# A Nanobody Against the Exposed Strands of a DUF3107 Domain

## The site and the starting nanobody

The target, a bacterial DUF3107 domain-containing protein, posed a mixed chemical problem. Its site combined oily side chains on neighbouring strands, which reward burial, with a polar glutamine and several charged residues, which punish a poorly matched partner. It also offered strand backbone that a binder could pair with directly.

Target sequence: MKLAELRSVDVGFHGGQVLTLRLSEEERSALVDAVRAAGEGRSLHTVRSPDAEVVLDLARVAYVRCELEEQRVGF

Starting nanobody sequence: QVQLQESGGGLVQTGGSLRLSCKASGRTFSIALMAWSRQAPGKQREFVASIYLGLNILYYSGSVKGRFTVSRDNAKETVYLQMNDLKPEDSAVYYCAARDNNDLSTLGDNFEYWGRGTQVTVSS

Residues were numbered sequentially along each chain shown, not by an antibody scheme. Every structure and every binding effect described here was computed, not measured, so whether any of these designs really binds is unknown.

In the starting model, CDR2 did most of the work. Binder Ile57 sat against target Phe13, Leu19 and Leu56, while binder Leu58, Tyr60 and Gly62 paired backbone to backbone with target Val55, Glu53 and Asp51. From CDR3, binder Leu104 covered target Phe13, Gln17, Val18 and Leu19. Binder Arg72 lay near target Arg60, a pairing of like charges.

## The tip of CDR2 near Phe13 and Asp57

The first variant combined Asn56 to Arg, Ile57 to Lys and Tyr59 to Asn, all in CDR2. Asn56 had hydrogen-bonded to target Asp57, Ile57 had filled the oily patch, and Tyr59 had rested on target Ala52 and Val54. Predicted binding with these three changes worsened greatly, and the starting design stayed the current lead. The model settled on no reliable placement, so there were no new contacts to read. One likely problem was Lys57, whose charge would have replaced an oily side chain among Phe13, Leu19 and Leu56.

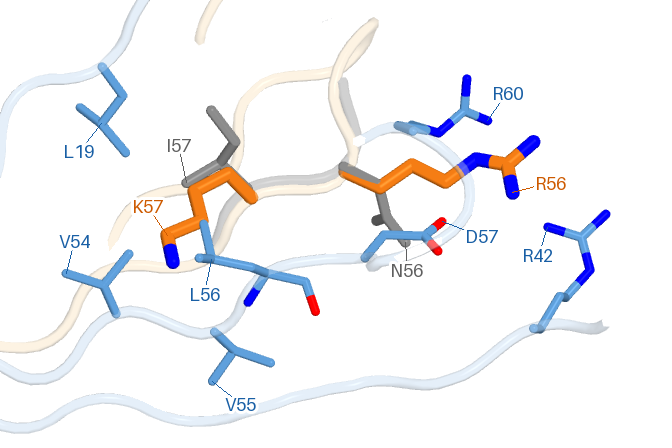
Close-up of Asn56 to Arg and Ile57 to Lys laid onto the earlier design's pose, with the old side chains in gray, the new ones in orange and target residues including Leu19, Leu56, Asp57 and Arg60 in blue. In every panel, a dashed line is a polar contact in that particular model; the discussion ignores those that don't recur across predictions.

The next variant carried Asn56 to Ala alone. In the current lead, Asn56 still held its hydrogen bond to target Asp57. Assuming the binder acquired Ala56, the complex with the target was predicted to be far less stable, so Asn56 was kept. Again no trustworthy pose emerged. Alanine cannot make a side-chain hydrogen bond, and losing the one to Asp57 probably contributed.

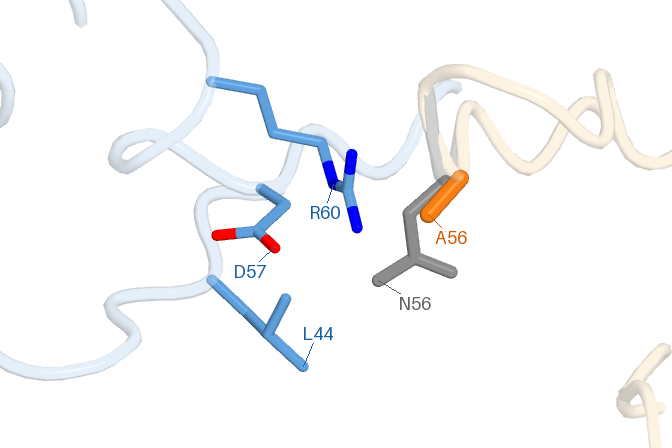
Close-up of Asn56 to Ala, with target Leu44, Asp57 and Arg60.

## Across the strands from Val55 to Gln17

Here Leu58 in CDR2 became Met and Asn102 in CDR3 became Asp. Leu58 had covered target Val55 and paired with its backbone; Asn102 had used its own backbone to hydrogen-bond to target Gln17. My guess, following the prediction, was that Leu58 to Met with Asn102 to Asp strengthened binding, and both changes were carried forward in a new current lead. Met58 kept its hold on Val55 and also reached target Leu44, whereas Asp102 had no lasting contact. The longer methionine may have buried more oily surface, but the pair was not separated.

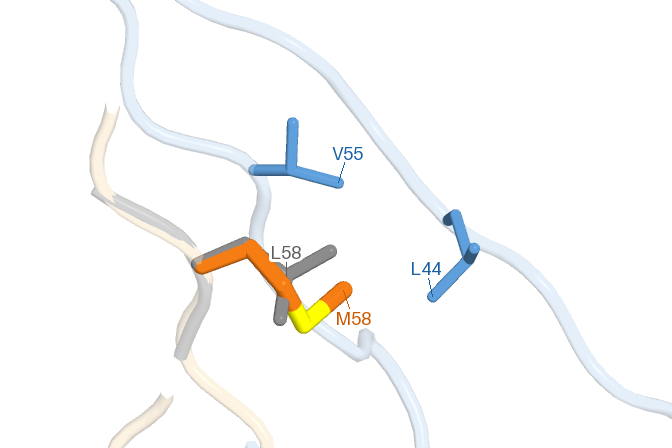
Close-up of Leu58 to Met, with target Leu44 and Val55.

A triple variant followed: Met34 to Thr in CDR1, with Leu55 to Gly and Asn56 to Ala in CDR2. Met34 had no steady contact with the target, Leu55 had lain against target Phe13 and Gln17, and Asn56 had bonded to Asp57. Predicted binding with the three changes improved, and all were carried forward. Gly55 only grazed target Arg42 and Asp57. Ala56 now sat against Phe13 and Arg60 and paired backbone to backbone with Asp57, while binder Leu53 gained contact with Gln17 and a backbone hydrogen bond to Arg60. Removing bulk at position 55 may have let the loop resettle. Ala56 had fared badly alone in the starting design, so its value seemed to depend on its surroundings.

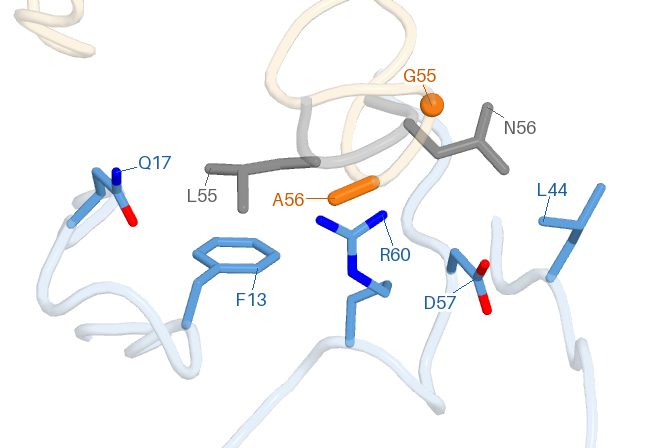
Close-up of Asn56 to Ala and Leu55 to Gly, with target Phe13, Gln17, Leu44, Asp57 and Arg60.

## The start of CDR2 beside Gln17 and Arg60

The next variant changed Leu53 to Lys, replacing the side chain that lay on target Gln17 and whose backbone bonded to Arg60. Assuming the binder acquired Lys53, the modelled complex would be far less stable, and Leu53 stayed. Lys53 kept no steady contact. Binder Tyr60 also lost its packing against Glu53, and Leu104 its contact with Phe13. Repulsion between Lys53 and the positive charge of Arg60 was a plausible cause.

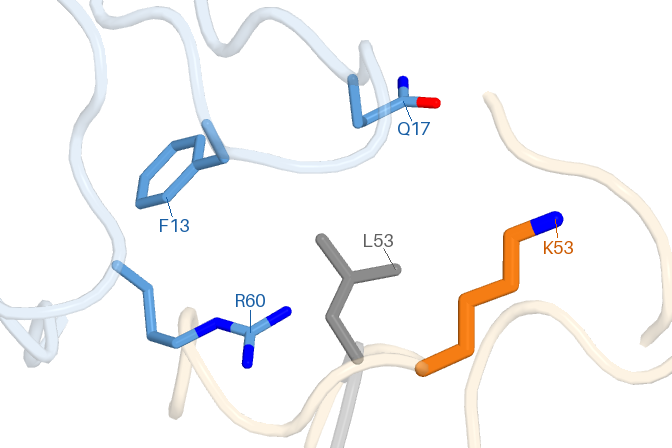
Close-up of Leu53 to Lys, with target Phe13, Gln17 and Arg60.

Tyr52 to Asn in CDR2 was then paired with Gly108 to Leu in CDR3. Neither original residue had a steady target contact in the current lead. My guess, from the computed result, was that the two changes together weakened binding severely, and neither was kept. Asn52 did hydrogen-bond to target Gln17, but Leu53 lost both its contacts, with Gln17 and with Arg60, and Tyr60 no longer packed against Glu53. The smaller Asn52 may have supported the neighbouring loop less well than tyrosine.

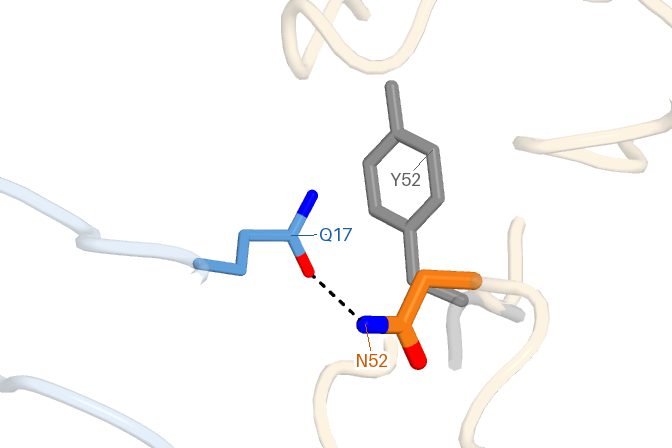
Close-up of Tyr52 to Asn in the variant with Gly108 to Leu, with target Gln17.

In another variant, Tyr52 to Asn came with Arg99 to Thr and Ser105 to Thr, both in CDR3. None of the three original residues had touched the target steadily. Binding with this set worsened greatly in the prediction, leaving the current lead as it was. Asn52 again bonded to Gln17, and Thr105 brushed Leu19 and Thr20. Leu53 again lost its contacts, and Tyr59 came away from Ala52. One new polar bond apparently did not repay that lost contact.

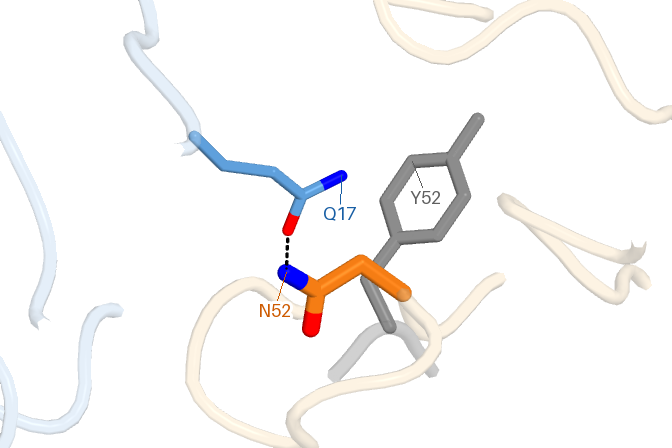
Close-up of Tyr52 to Asn in the variant with Arg99 to Thr and Ser105 to Thr, with target Gln17.

Tyr52 to Asn was also modelled alone, again replacing a tyrosine without steady target contact. Assuming the binder acquired Asn52, the complex was expected to be far less stable, so Tyr52 remained. The bond to Gln17 formed, while Leu53 lost its contacts with Gln17 and Arg60 and Tyr59 its contact with Ala52. This variant isolated the change: Asn52 was enough to produce a large predicted loss, perhaps because the large aromatic ring had steadied the loop.

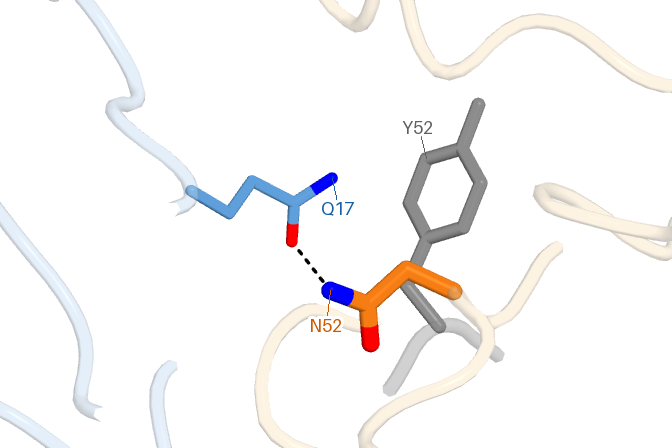
Close-up of Tyr52 to Asn as a single change, with target Gln17.

## CDR2 between Arg60 and Phe13

Gly54 to Ala was combined with Ala56 to Ser. Gly54 had only brushed target Arg60; Ala56 had rested on Phe13 and Arg60 and paired with the backbone of Asp57. My guess, again from the model, was that the pair weakened binding greatly, and both changes were dropped. Ala54 gained a backbone hydrogen bond to Arg60, and Ser56 kept every contact of Ala56. Further along, however, Tyr59 lost Ala52, Tyr60 lost its packing on Glu53, and Gly62 lost its backbone bond to Asp51. The added bulk at position 54 may have shifted the loop.

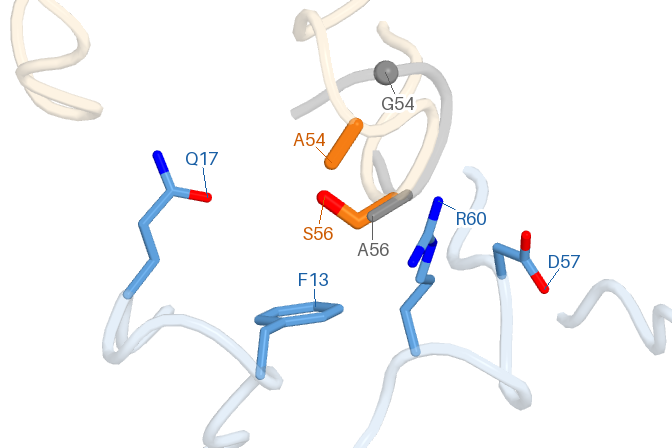
Close-up of Ala56 to Ser and Gly54 to Ala, with target Phe13, Gln17, Asp57 and Arg60.

Ala56 to Ser was next modelled alone, at the same spot beside Phe13, Arg60 and Asp57. Predicted binding with Ser56 worsened greatly, and Ala56 was retained. Ser56 reproduced the old contacts, and the only listed loss was the packing of Tyr60 on Glu53. Those contacts do not account for so large an effect. A hydroxyl group placed against oily Phe13, with no side-chain hydrogen bond seen in return, may have carried a cost.

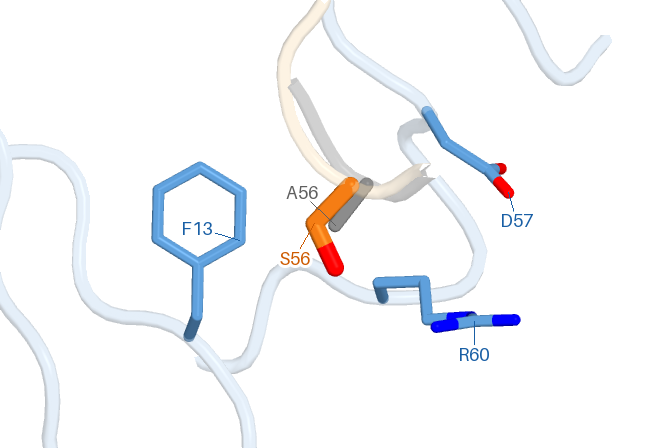
Close-up of Ala56 to Ser as a single change, with target Phe13, Asp57 and Arg60.

## CDR1 and CDR2 near Gln17

This variant joined Leu33 to Tyr in CDR1 with Tyr52 to Asn and Gly108 to Leu. None of the replaced residues had held steady contact with the target. Assuming the binder acquired all three, the complex was predicted to be about as stable as before, and the current lead was left unchanged. Asn52 bonded to Gln17, as did the backbone of Asp102, yet Leu53 lost its contacts and Tyr59 lost Ala52. The same Asn52 and Leu108 pair without Tyr33 had fared far worse, so Tyr33 appeared to offset the damage. It had no steady target contact itself, which suggests indirect help, perhaps by restoring an aromatic ring near the loop.

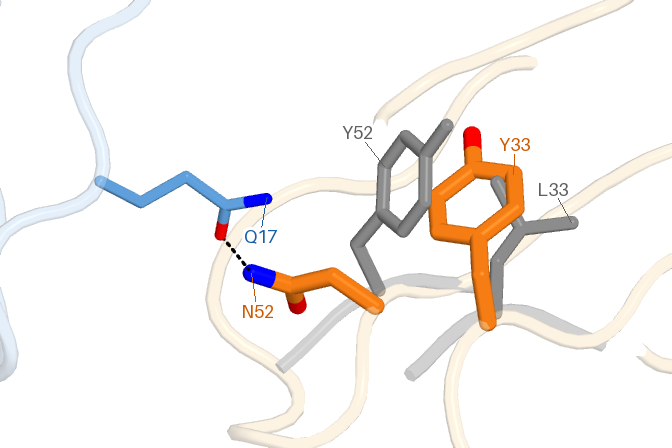
Close-up of Tyr52 to Asn and Leu33 to Tyr, with target Gln17.

## CDR2 and CDR3 over the strands

Gly54 to Lys, Met58 to Tyr and Leu104 to Asp were introduced together. Gly54 had skimmed Arg60, Met58 had covered and paired with Val55, and Leu104 had covered Phe13, Gln17, Val18 and Leu19. My guess, as the prediction had it, was that this set weakened binding greatly, and none of it was kept. No dependable pose was found. Asp104 would have brought a charge to a largely oily patch, a likely contributor.

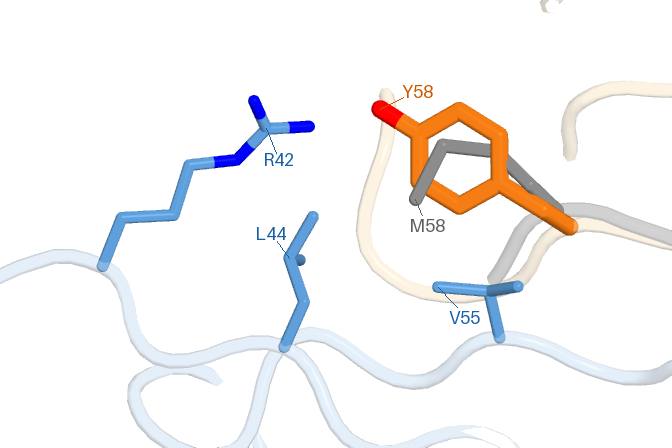
Close-up of Met58 to Tyr laid onto the earlier design's pose, with target Arg42, Leu44 and Val55.

Tyr52 to Asn was then joined with Leu53 to Lys. Tyr52 had lacked steady target contact, while Leu53 had held Gln17 and Arg60. Computed binding with the pair worsened greatly, and both original residues stayed. Asn52 bonded to Gln17, but Lys53 held nothing steadily. Tyr59 lost Ala52, Tyr60 its packing on Glu53, and Gly62 its bond to Asp51. Each change had been strongly unfavorable alone, and the positive charge of Lys53 near Arg60 probably hurt here too.

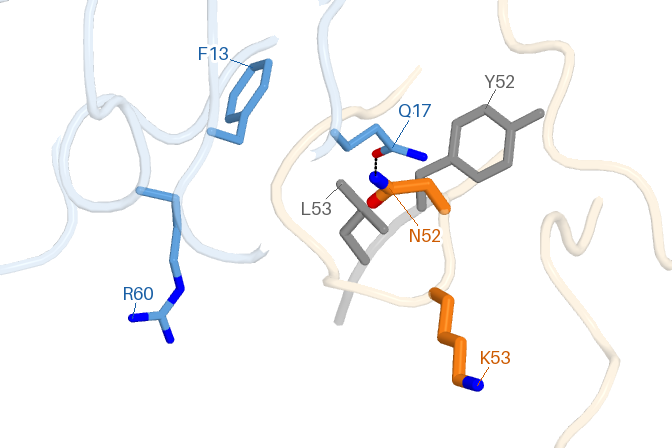
Close-up of Leu53 to Lys and Tyr52 to Asn, with target Phe13, Gln17 and Arg60.

Another variant held Met58 to Tyr, Tyr59 to Glu and Leu104 to Met. Met58 had lain on Val55, Tyr59 on Ala52 and Val54, and Leu104 on the patch from Phe13 to Leu19. Assuming the binder acquired these changes, the modelled complex would be far less stable, so all three were set aside. The model gave no reliable interface. Glu59 would have exchanged an aromatic ring for a negative charge beside small, oily residues, a plausible part of the loss.

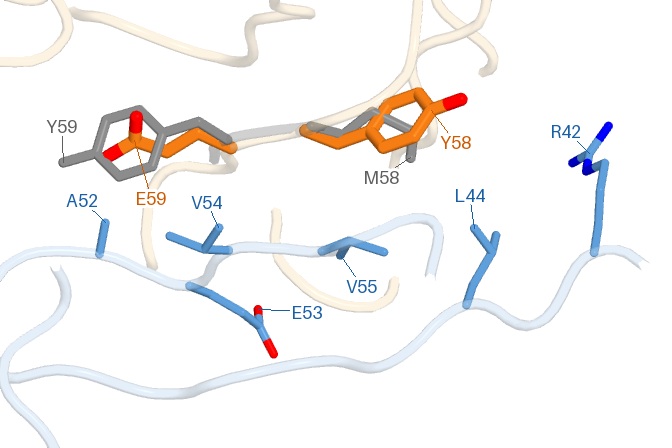
Close-up of Met58 to Tyr and Tyr59 to Glu, with target Arg42, Leu44, Ala52, Glu53, Val54 and Val55.

Ala32 to Gly in CDR1 was combined with Leu53 to Ser and Ala56 to Ser. Ala32 had made no steady target contact, whereas Leu53 had held Gln17 and Arg60, and Ala56 had held Phe13, Arg60 and Asp57. My guess, based on the computed ranking, was that the combination weakened binding greatly, and the current lead stood. No credible pose could be read. Ser56 had already been costly alone, and the small, polar Ser53 would have offered less oily surface than leucine.

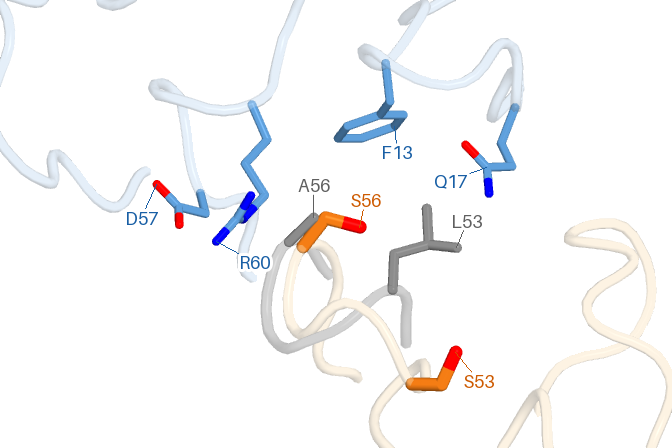
Close-up of Ala56 to Ser and Leu53 to Ser, with target Phe13, Gln17, Asp57 and Arg60.

Leu53 to Ile, Tyr59 to Met and Asp102 to Glu came next. Leu53 had held Gln17 and Arg60, Tyr59 had covered Ala52 and Val54, and Asp102 had just brushed Gln17. Predicted binding with these changes worsened, though less severely than in many variants, and none was kept. Ile53 preserved its predecessor's contacts, Glu102 gained a hydrogen bond to Gln17, and the backbone of Gly54 bonded to Arg60. Met59 merely skimmed Ala52, Glu53 and Val54, and Leu104 lost Phe13. The missing aromatic surface at position 59 may have mattered most, though the changes were not separated.

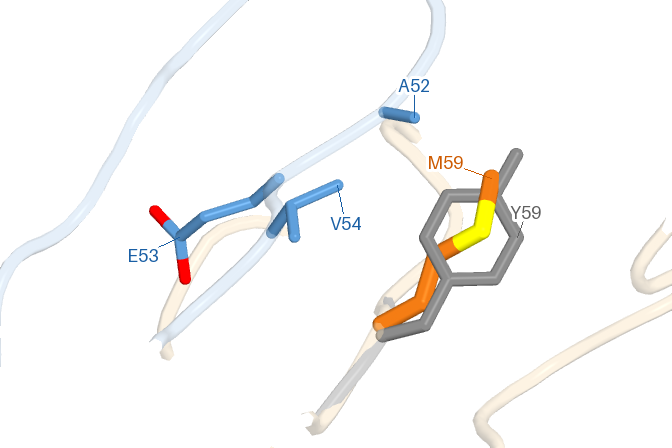
Close-up of Tyr59 to Met, with target Ala52, Glu53 and Val54.

Gly54 to Thr, Ile57 to Arg and Tyr59 to Gly formed the next set. Gly54 had brushed Arg60, Ile57 had covered Phe13 and Leu56, and Tyr59 had covered Ala52 and Val54. Assuming the binder acquired this set, the complex was predicted to be far less stable, and the current lead was unchanged. Once more there was no trustworthy pose. Arg57 would have set a charge against oily Phe13 and Leu56, the same mismatch as Lys57 in the first variant.

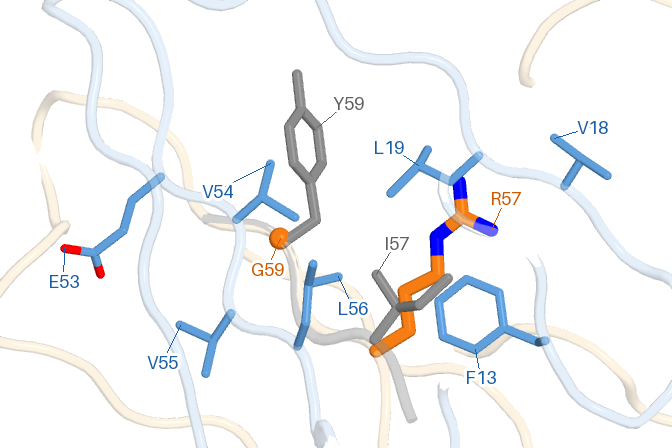
Close-up of Ile57 to Arg and Tyr59 to Gly laid onto the earlier design's pose, with target Phe13, Val18, Leu19, Glu53, Val54, Val55 and Leu56.

## CDR1 behind the Gln17 contact

Two neighbouring CDR1 residues were changed, Ala32 to Gly and Leu33 to Tyr. Neither had touched the target steadily. My guess, in line with the prediction, was that the pair strengthened binding, and Gly32 and Tyr33 were carried forward. Tyr33 just grazed Gln17. In CDR3, Leu107 gained contact with Leu19, while Leu104 gave up Phe13 and Gln17. These mixed contacts do not clearly explain the gain; the altered sizes in CDR1 may have shifted CDR3.

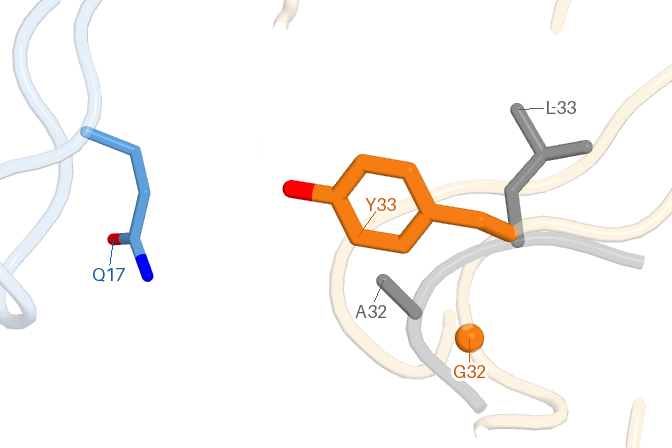
Close-up of Leu33 to Tyr and Ala32 to Gly, with target Gln17.

Tyr33 was then changed to Ala, removing the ring that had grazed Gln17. Computed binding with Ala33 improved, and the change was carried forward. Ala33 had no steady target contact, but Asp102 now hydrogen-bonded to Gln17 and lay against it, and Leu104 regained Gln17. The smaller side chain may have left room for CDR3 to approach.

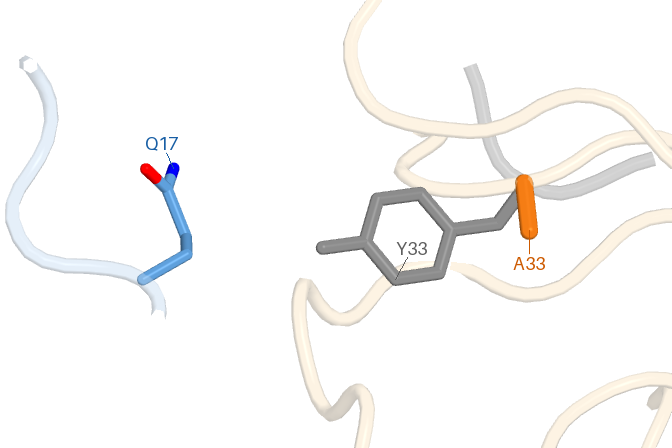
Close-up of Tyr33 to Ala, with target Gln17.

## The assembled design

The last lead was the best overall, and was predicted to bind far better than the starting nanobody. It carried Ala32 to Gly, Leu33 to Ala, Met34 to Thr, Leu55 to Gly, Asn56 to Ala, Leu58 to Met and Asn102 to Asp.

Best design sequence: QVQLQESGGGLVQTGGSLRLSCKASGRTFSIGATAWSRQAPGKQREFVASIYLGGAIMYYSGSVKGRFTVSRDNAKETVYLQMNDLKPEDSAVYYCAARDNDDLSTLGDNFEYWGRGTQVTVSS

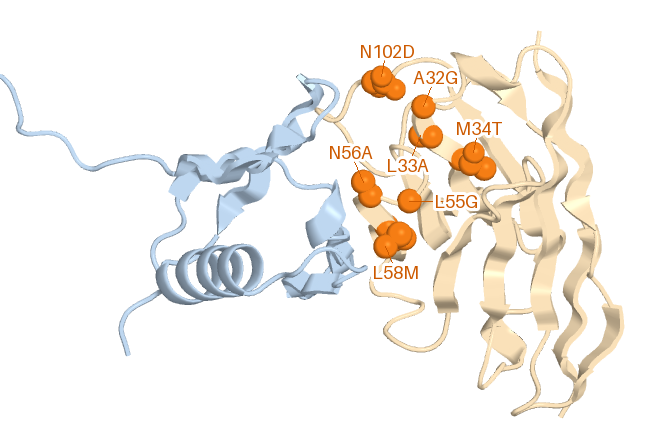
The whole final complex, with the target in pale blue, the binder in pale orange and the side chains that differ from the start as orange spheres.

## What this target wants from a binder

The predictions favored an oily CDR2 core. Ile57 suited Phe13, Leu19 and Leu56; Lys and Arg there appeared only in failing combinations. Met58 suited Val55, though its gain came with Asp102, and Tyr58 failed only in company. Tyr59 was favored over Asn, Glu, Gly and Met, none of them tried alone. Tyr60 and Gly62 added backbone pairing and were never changed.

Leucine was favored at 53, near Gln17 and Arg60. Lysine there was strongly unfavorable by itself, so added positive charge is best avoided. Tyr52 deserved keeping despite its lack of steady contact, since Asn52 was costly alone even with its bond to Gln17. Small residues suited the turn: Gly54 outlasted Ala, Lys and Thr in mixed variants, and Gly55 arrived within a favorable set. Ala56 depended on context, failing in the starting loop yet clearly preferred to Ser in the later one.

In CDR3, Leu104 was favored over the oily patch, with Asp and Met tried only in combinations, and Asp102 came to serve Gln17. In CDR1, Ala33 was preferred to Tyr33 once Gly32 and Tyr52 were in place. The broad lesson was to match oily surface with oily side chains, keep the CDR2 turn small, and not to trade a well-supported loop for a single new hydrogen bond.